The surface covered by this binder was mostly helical, with loops along its edge, and mixed in character: aromatic and aliphatic side chains formed its middle, and acidic ones were scattered around them. It belonged to the protein Smg homolog from Gammaproteobacteria. The binder was a 78-residue minibinder that met this surface with two of its helices. All structures and binding effects described here were computed, not measured.

Target sequence: MYTVEEYRKIDTAGQGFLMFLEQINVLDATTREMVIDRVMDLDAASISLEDLKWVVLMVLFNVPGKETAYAQMEDLIFDEVDGPLH

Starting binder sequence: MSVRQQILELFEAALEELEREAEEAKREGDPEEKERAREKLARMIFAFAHFAAETGDPEDADEAYDLADRAAEVLMSL

This is the structural model for those sequences.
């Protein structure tokens, strides 16, 4: 769980994205807090939604037992990008 | 340091952990641990390559491709 002060670095779009990921069980409370911790460690005023998705992916990669969540997140990211290249 | 560069540091940290996992699997000779490490390495190579393709900064792209090459070398060693 994070405070209003801690999540100010994550804009409204990012907050909505994290809520969405939790609603579809890609994140749970523990991994959501880990994502927030990683974002708070960044030396920046805020994070874009584009960059937030990479932080989520790497957090899930590093948590033992979250291989299914990682695959789901990968599908969300790469299906949108991995359309017809030509 | 940009946010993208700091994300690359997270990528490198993740690869370092996976390198330790791969070395442990090699040392123990455990086929299941080796296969799990191969699968994780393949996923990381794909993610690093994809990050490199989507970033707008050629220096960040080069670093991500270097991480992908590093992961590929470990994968080939298993």
């Amino acid at each position: 769980m994070y405070t209003v002060e801690e999540y100010r670095k994550i804009d409204t779009a990012g907050q909505g994205f994290l809520m969405f990921l939790e609603q579809i069980n890609v994140l749970d409370a523990t991994t959501r807090e880990m994502v927030i911790d990683r974002v708070m460690d960044l030396d920046a005023a805020s994070i874009s939604l584009e960059d937030l998705k990479w932080v989520v992916l790497m957090v899930l990669f590093n948590v033992p037992g979250k291989e299914t969540a990682y695959a789901q997140m990968e599908d969300l990211i790469f299906d949108e990008v991995d359309g017809p290249l030509h | 340091m940009s946010v993208r560069q700091q994300i690359l540091e997270l990528f490198e940290a993740a690869l370092e952990e996976l390198e330790r996992e791969a070395e442990e699997a090699k040392r123990e000779g455990d086929p299941e641990e080796k296969e799990r490490a191969r699968e994780k390495l393949a996923r990381m190579i794909f993610a690093f390559a994809h990050f490199a393709a989507e970033t707008g900064d050629p220096e960040d792209a080069d670093e991500a491709y270097d991480l992908a090459d590093r992961a590929a070398e470990v994968l080939m060693s298993l």

In the starting model, the binder's helix 1 ran past the target's Leu42, Asp43, Asp51, Trp54, Val55, Met58 and Phe61. Val3, Arg4, Gln6, Ile7, Phe11 and Leu18 made the contacts, including a salt bridge from Arg4 to Asp51 and a hydrogen bond from the Gln6 side chain to the backbone of Asp43. Helix 2 supplied Lys40 and Met44 against Phe61, Arg43 against Tyr70, Phe46 and His50 against Phe78, and Phe51 against Trp54. Its Glu54 lay close to the target's Glu50, an acid beside an acid. Each variant below carried its mutations together and was compared with the parent, the best design up to that point.

The variant with V3K on helix 1 and E54F on helix 2 was predicted to bind the target far worse than the parent. Val3 had rested on Asp51, and Glu54 had faced Glu50 with like charge. In the variant the binder could not be placed reliably, so no new contacts could be read. Charge alone does not explain the result, since lysine might have suited Asp51 and phenylalanine removed the clash of acids. The parent was kept.

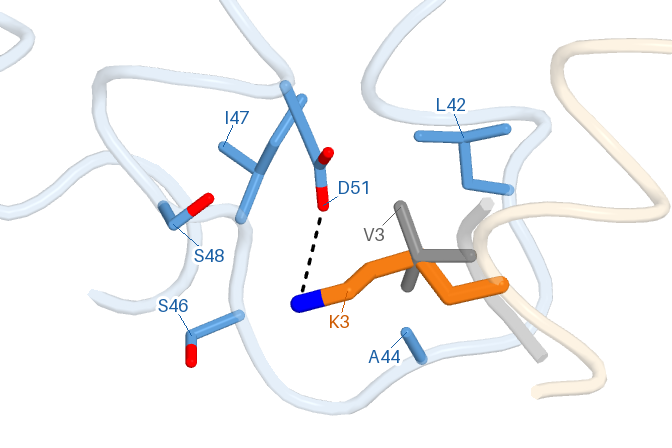
V3K in close-up, with the old side chain in gray, the new one in orange and the target's Leu42, Ala44, Ser46, Ile47, Ser48 and Asp51 in blue. Here and below, any dashes link polar atoms that lie close in one sampled model; some don't hold up in repeat predictions, and the text doesn't count them.

Were the binder to carry I7A on helix 1 and F51L on helix 2, its predicted affinity for the target would fall sharply. Ile7 had lain against Asp51, Trp54 and Val55, and Phe51 against Trp54. The model gave no dependable position for the altered binder. A likely contributor was I7A, which strips away most of a nonpolar side chain facing Trp54 and Val55, but the two mutations were not separated. The parent stood.

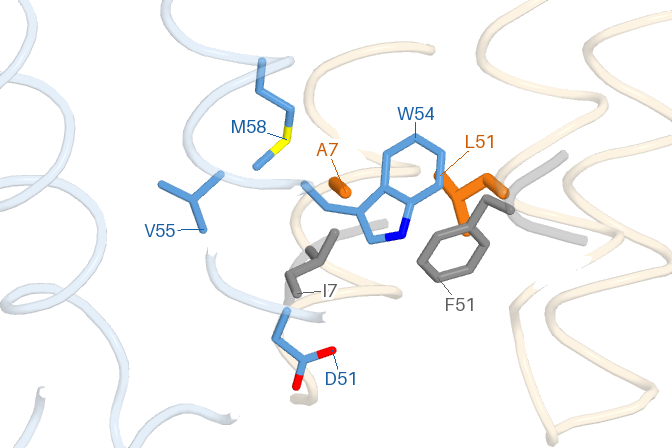
I7A and F51L in close-up, with the target's Asp51, Trp54, Val55 and Met58.

Q6T on helix 1 with E54R on helix 2 was best thought of as a predicted downgrade to binding. Thr6 kept contact with Leu42 but lost Asp43, including the hydrogen bond to its backbone. Arg54 exchanged the like-charge approach to Glu50 for a salt bridge. Elsewhere, the backbone of Met1 gained a hydrogen bond to Asp43, and Val3 reached Leu42. The shorter threonine probably cost more than the new salt bridge returned, though the pair was tested only as a pair. Neither mutation was carried forward.

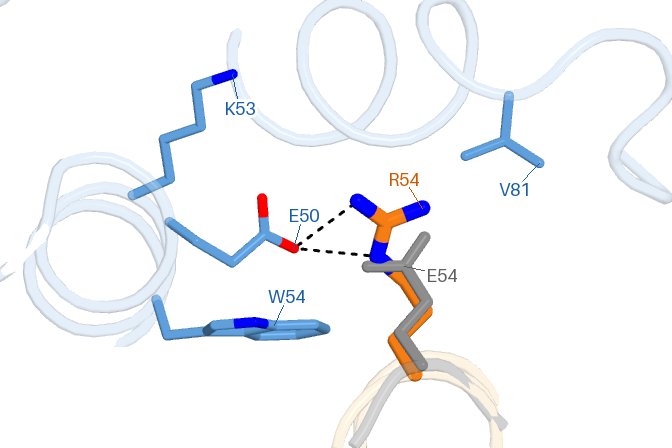
E54R in close-up, with the target's Glu50, Lys53, Trp54 and Val81.

Assessed with F51W and E54Q, both on helix 2, the binder was predicted to perform about like the parent. Trp51 stayed against the target's Trp54, as Phe51 had. Gln54 no longer set a negative charge beside Glu50, but made only marginal contact with Glu50, Trp54, Ile77 and Phe78. Leu10 also came to rest on Met58. One large aromatic side chain probably served as well as another against Trp54. The parent was retained.

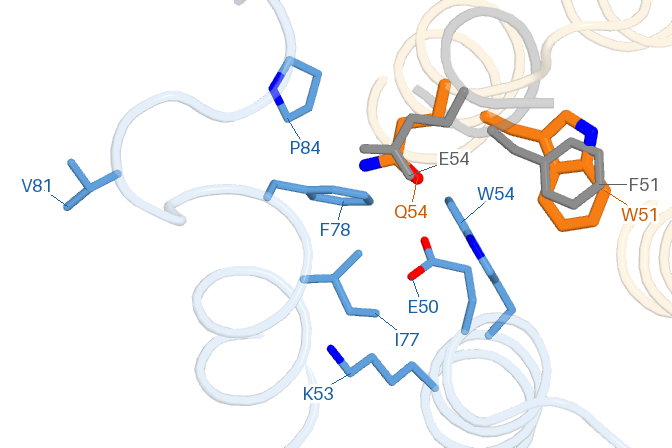
E54Q and F51W in close-up, with the target's Glu50, Lys53, Trp54, Ile77, Phe78, Val81 and Pro84.

L10Y and F11Y, neighbors on helix 1, versus the parent: about equivalent, by prediction. Leu10 had only grazed Arg38, whereas Tyr10 lay against Arg38, Leu42 and Met58. Tyr11 kept Phe11's contacts with Trp54 and Met58, and its side chain added a hydrogen bond to the backbone of Trp54. The aromatic ring retained at position 11 probably preserved the essential contact; why the additional contacts brought no predicted gain is not clear from the model. The parent did not change.

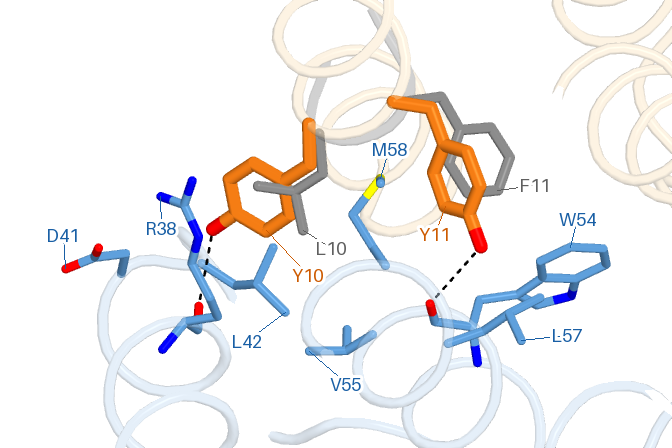
F11Y and L10Y in close-up, with the target's Arg38, Asp41, Leu42, Trp54, Val55, Leu57 and Met58.

The predicted binding outcome for M44W with A47I, both on helix 2, was a loss when set against the parent. Trp44 still covered Phe61, as Met44 had. Ala47 had touched Trp54, Leu57, Tyr70 and Phe78 only lightly, while Ile47 settled on Trp54. Leu10 gained Met58, and Ile7 gave up Val55. These contacts do not account for the loss; the added bulk may have fitted poorly, an inference that cannot be assigned to either mutation. The parent remained in place.

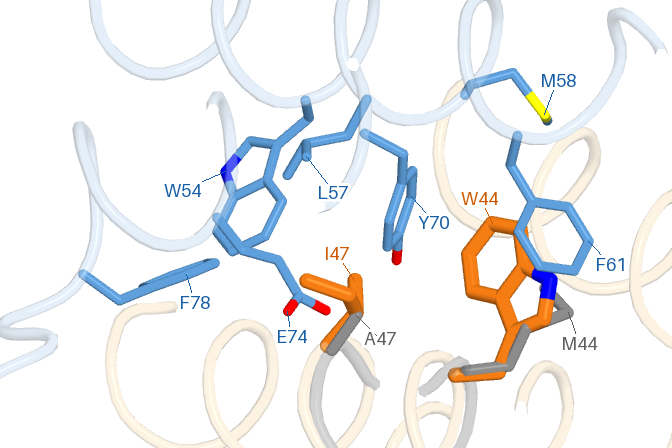
A47I and M44W in close-up, with the target's Trp54, Leu57, Met58, Phe61, Tyr70, Glu74 and Phe78.

The variant with F46Y and A47E, adjacent on helix 2, was predicted to bind the target far worse. Phe46 had rested on Phe78, and Ala47 had sat lightly among Trp54, Leu57, Tyr70 and Phe78. No trustworthy arrangement of the binder emerged, so the new contacts were unknown. A charged glutamate was probably ill suited to such largely nonpolar surroundings, although F46Y may have contributed. The parent was unchanged.

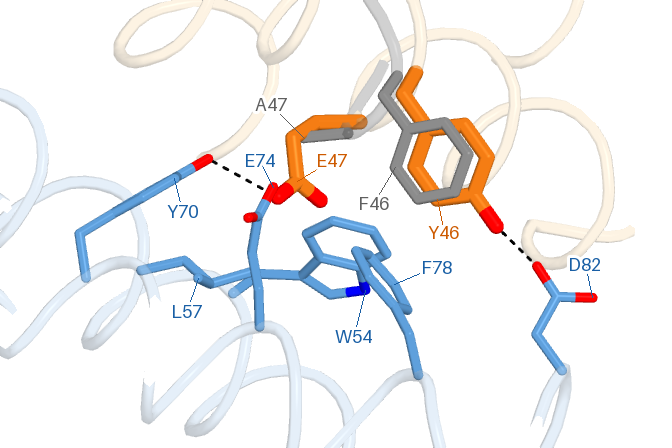
A47E and F46Y in close-up, with the target's Trp54, Leu57, Tyr70, Glu74, Phe78 and Asp82.

Were the binder to carry L18V on helix 1 and F51I on helix 2, its predicted affinity for the target would hold roughly steady. Val18 still met Phe61, and Ile51 still met Trp54. Away from the mutations, Arg4 no longer packed against Asp51. Both replacements were nonpolar, which probably sufficed to maintain these two contacts. Neither was adopted.

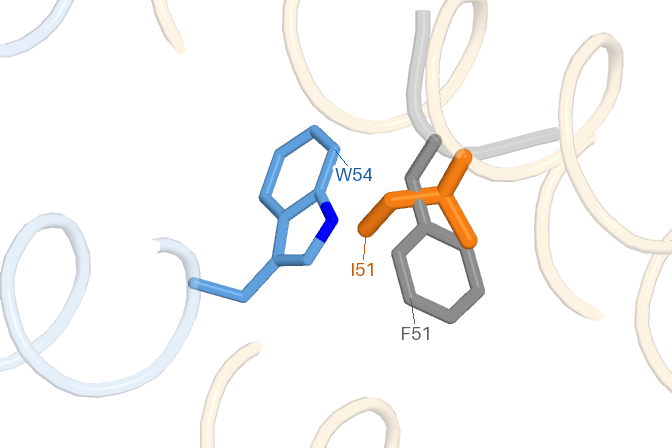
F51I in close-up, with the target's Trp54.

R43T with A47K, both on helix 2, was best thought of as a severe predicted downgrade to binding. Arg43 had lain along Tyr70, and Ala47 had made its light contacts with Trp54, Leu57, Tyr70 and Phe78. The model could not settle the variant on the target with any confidence. Lysine would have brought a charge into a largely nonpolar setting, a plausible cause, but the loss of arginine at position 43 was not tested apart from it. The parent was kept.

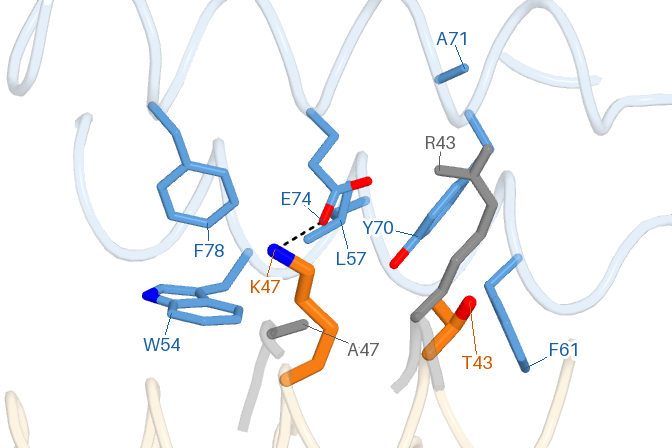
A47K and R43T in close-up, with the target's Trp54, Leu57, Phe61, Tyr70, Ala71, Glu74 and Phe78.

Assessed with R4Y and F11A, both on helix 1, the binder was predicted to fall far short of the parent. Arg4 had formed the salt bridge with Asp51, and Phe11 had covered Trp54 and Met58. The variant's position on the target was too uncertain to yield contacts. Replacing phenylalanine with small alanine probably gave up valuable nonpolar contact, though R4Y may have shared in the effect. The parent stayed as it was.

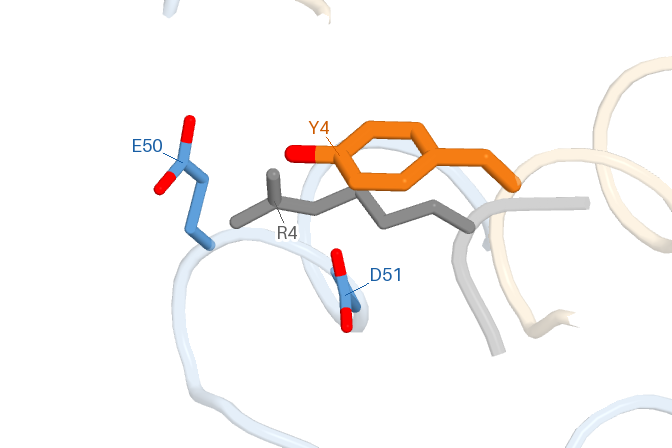
R4Y in close-up, with the target's Glu50 and Asp51.

R4P on helix 1 with E54R on helix 2, versus the parent: stronger, by prediction. Pro4 kept only a slight contact with Asp51 and gave up arginine's salt bridge. Arg54 formed a salt bridge with Glu50, where Glu54 had placed like charge, and also lay against Val81. Ile7 lost its contact with Val55. Opposite charge beside Glu50 probably helped, but the share owed to R4P is unknown. Both mutations were carried forward, and this design became the parent.

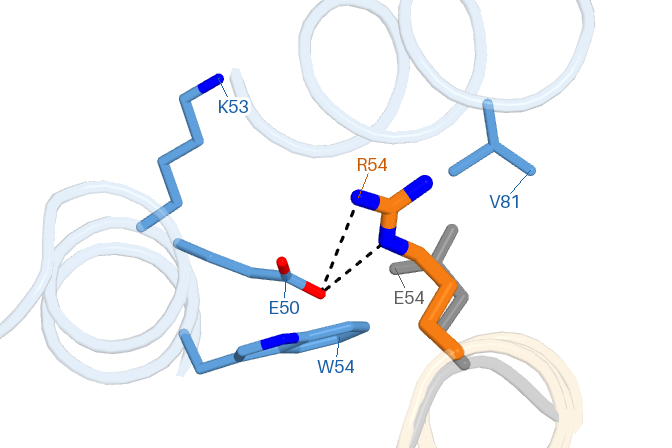
E54R in close-up, with the target's Glu50, Lys53, Trp54 and Val81.

The predicted binding outcome for A47F with H50F, both on helix 2, was a loss relative to the new parent. Phe47 lay against Trp54 and Leu57, where Ala47 had only brushed the surface. Phe50 kept Phe78 and added Trp54 and Ile77, and Arg54 also reached Trp54. The contacts thus increased while predicted binding declined, and they do not explain why; crowding by two large rings is one possibility. Neither mutation was kept.

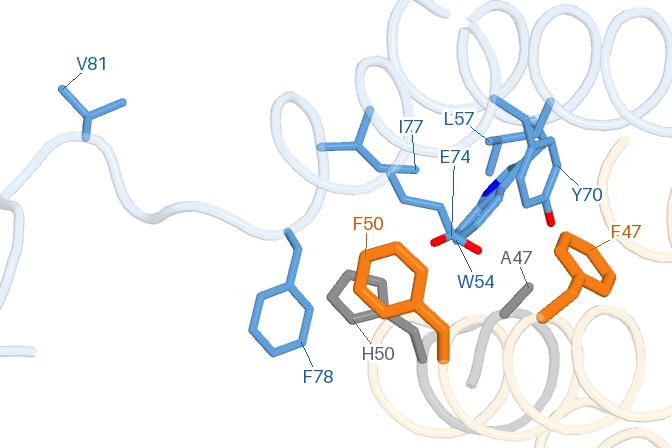
A47F and H50F in close-up, with the target's Trp54, Leu57, Tyr70, Glu74, Ile77, Phe78 and Val81.

The variant with F46R and H50V, both on helix 2, was predicted to bind the target far better than the parent. Arg46 kept the contact with Phe78 that Phe46 had made and added a salt bridge with Glu74. Val50 likewise kept Phe78 and gained Trp54, while Met44 reached Met58. Basic charge near Glu74 and a nonpolar side chain against Trp54 and Phe78 both suited their surroundings, but their contributions were not separated. Both mutations were carried forward, joining R4P and E54R in the parent.

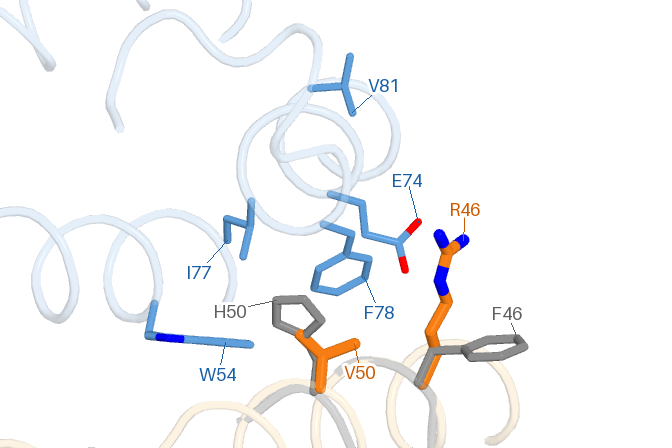
H50V and F46R in close-up, with the target's Trp54, Glu74, Ile77, Phe78 and Val81.

Were the binder to carry V50Q and F51H, neighbors on helix 2, its predicted affinity for the target would drop steeply. Gln50 still touched Trp54 and Phe78, and His51 still touched Trp54. Leu18 lost Phe61, Met44 lost Met58, and the Arg54 side chain lost a hydrogen bond to the backbone of Ile77. New contacts formed from Ile7 to Val55, Leu10 to Met58 and Arg54 to Trp54. More polar side chains were probably a poorer match for this aromatic patch, even where contact persisted. The parent was retained.

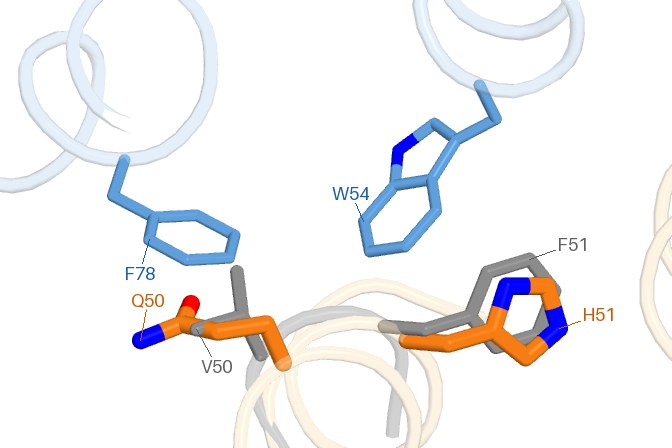
V50Q and F51H in close-up, with the target's Trp54 and Phe78.

A14S on helix 1 with A49R on helix 2 was best thought of as a roughly neutral change for predicted binding. Ala14 had rested on Phe61; Ser14 instead formed a hydrogen bond with Asn62. Position 49 had no lasting contact with the target before or after. Ile7 gained Val55, and Met44 lost Met58. The new hydrogen bond may have offset the lost nonpolar contact. The parent did not change.

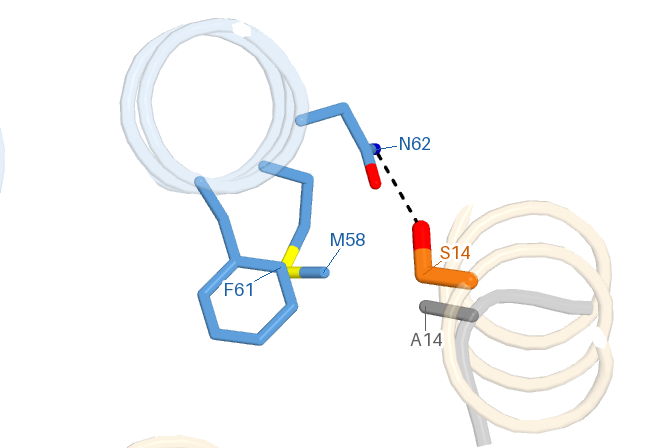
A14S in close-up, with the target's Met58, Phe61 and Asn62.

Assessed with A14S on helix 1 and M44L on helix 2, the binder was predicted to perform much like the parent. Here Ser14 kept Phe61 and also formed the hydrogen bond with Asn62. Leu44 held Phe61 but not Met58. Ile7 reached Val55, Leu10 reached Met58 and Phe11 reached Leu57, while Leu18 let go of Phe61. Leucine, nonpolar like methionine, was probably an adequate substitute beside Phe61. The parent stood.

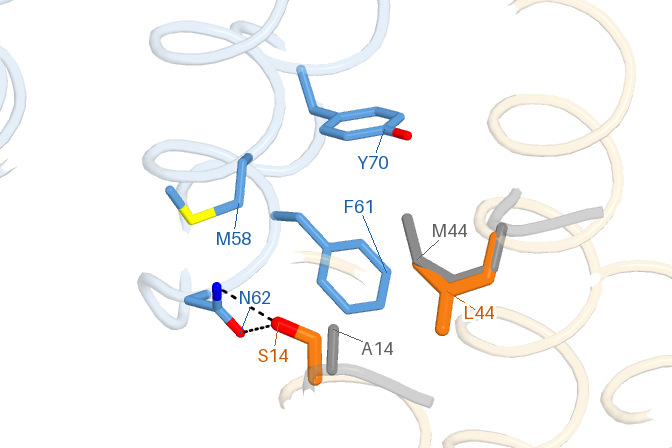
A14S and M44L in close-up, with the target's Met58, Phe61, Asn62 and Tyr70.

M1P, in the loop before helix 1, with A49R on helix 2, versus the parent: about equivalent, by prediction. Met1 and Pro1 alike made only slight contact with Asp43, and position 49 again had no lasting contact in either form. Met44 lost Met58. Changes at two places that hardly engaged the target probably had little to disturb. Neither was adopted.

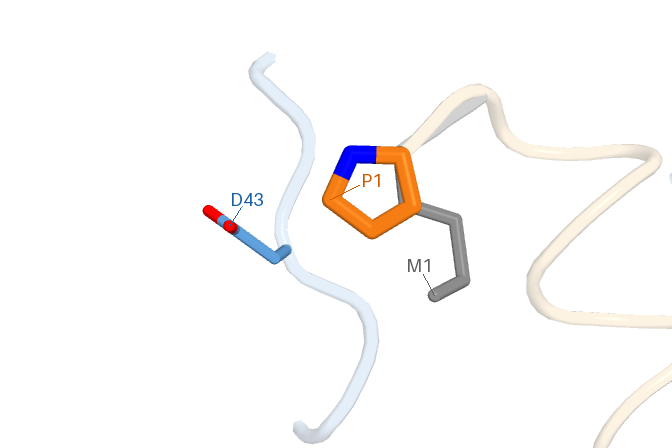
M1P in close-up, with the target's Asp43.

The predicted binding outcome for R36Y with R43K, both on helix 2, was close to a wash against the parent. Arg36 had no steady contact with the target, and Tyr36 only skimmed Glu67. Arg43 had lain against Glu67 and Tyr70; Lys43 kept Tyr70 alone. The positive charge preserved at position 43 probably helped to limit the effect. The parent remained unchanged.

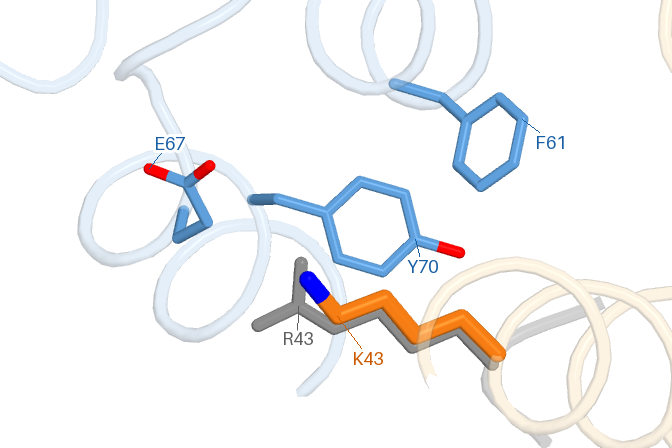
R43K in close-up, with the target's Phe61, Glu67 and Tyr70.

The best design overall was therefore the starting binder with R4P, F46R, H50V and E54R, predicted to bind far better than the original. In its modelled complex, Arg46 paired with Glu74, and Arg54 paired with Glu80 while its side chain also hydrogen-bonded to the backbone of Ile77 and Phe78. Val50 lay against Trp54 and Phe78.

Final binder sequence: MSVPQQILELFEAALEELEREAEEAKREGDPEEKERAREKLARMIRAFAVFAARTGDPEDADEAYDLADRAAEVLMSL

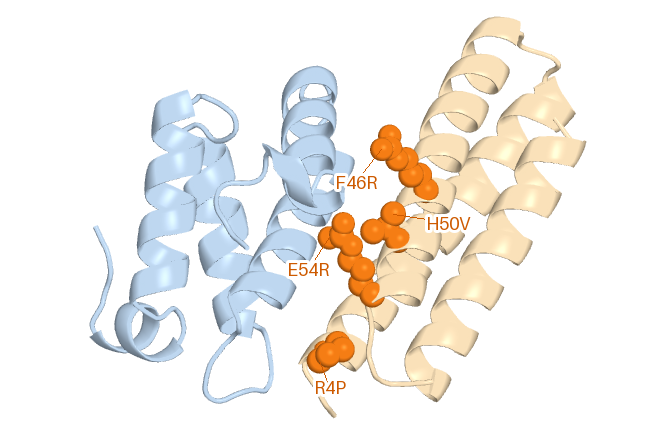
The whole final complex, with the target in pale blue, the binder in pale orange and the side chains that differ from the start shown as orange spheres.

What the predictions favor on this target is a nonpolar core flanked by basic side chains. On helix 1, Ile7 and an aromatic residue at position 11 cover Trp54 and its neighbors; the variants that cut either to alanine fared badly, though always with a second mutation. Position 18 accepts leucine or valine against Phe61, and position 14 accepts alanine or serine. Gln6 is worth keeping for its hydrogen bond at Asp43, since the one variant without it was predicted to be weaker.

On helix 2, valine is favored at position 50, while phenylalanine and glutamine there both appeared in losing pairs. Position 51 tolerates phenylalanine, tryptophan or isoleucine against Trp54; leucine and histidine appeared only in pairs that failed, so their own effects are uncertain. Methionine or leucine serves at position 44. Arginine is favored at positions 46 and 54, near Glu74, Glu50 and Glu80, and arginine or lysine at position 43, beside Tyr70. Because E54R appeared in both a weaker and a stronger pair, its benefit seems to depend on what accompanies it.

The clearest thing to avoid is enlarging Ala47. Isoleucine, phenylalanine, glutamate and lysine there all accompanied predicted losses, the charged pair the most severe, although none was tested alone. Acidic side chains facing the target's acids are also poor candidates, as are polar replacements over Trp54 and Phe78. Positions 1, 36 and 49 barely engage the target, and the predictions offer little reason to expect gains there.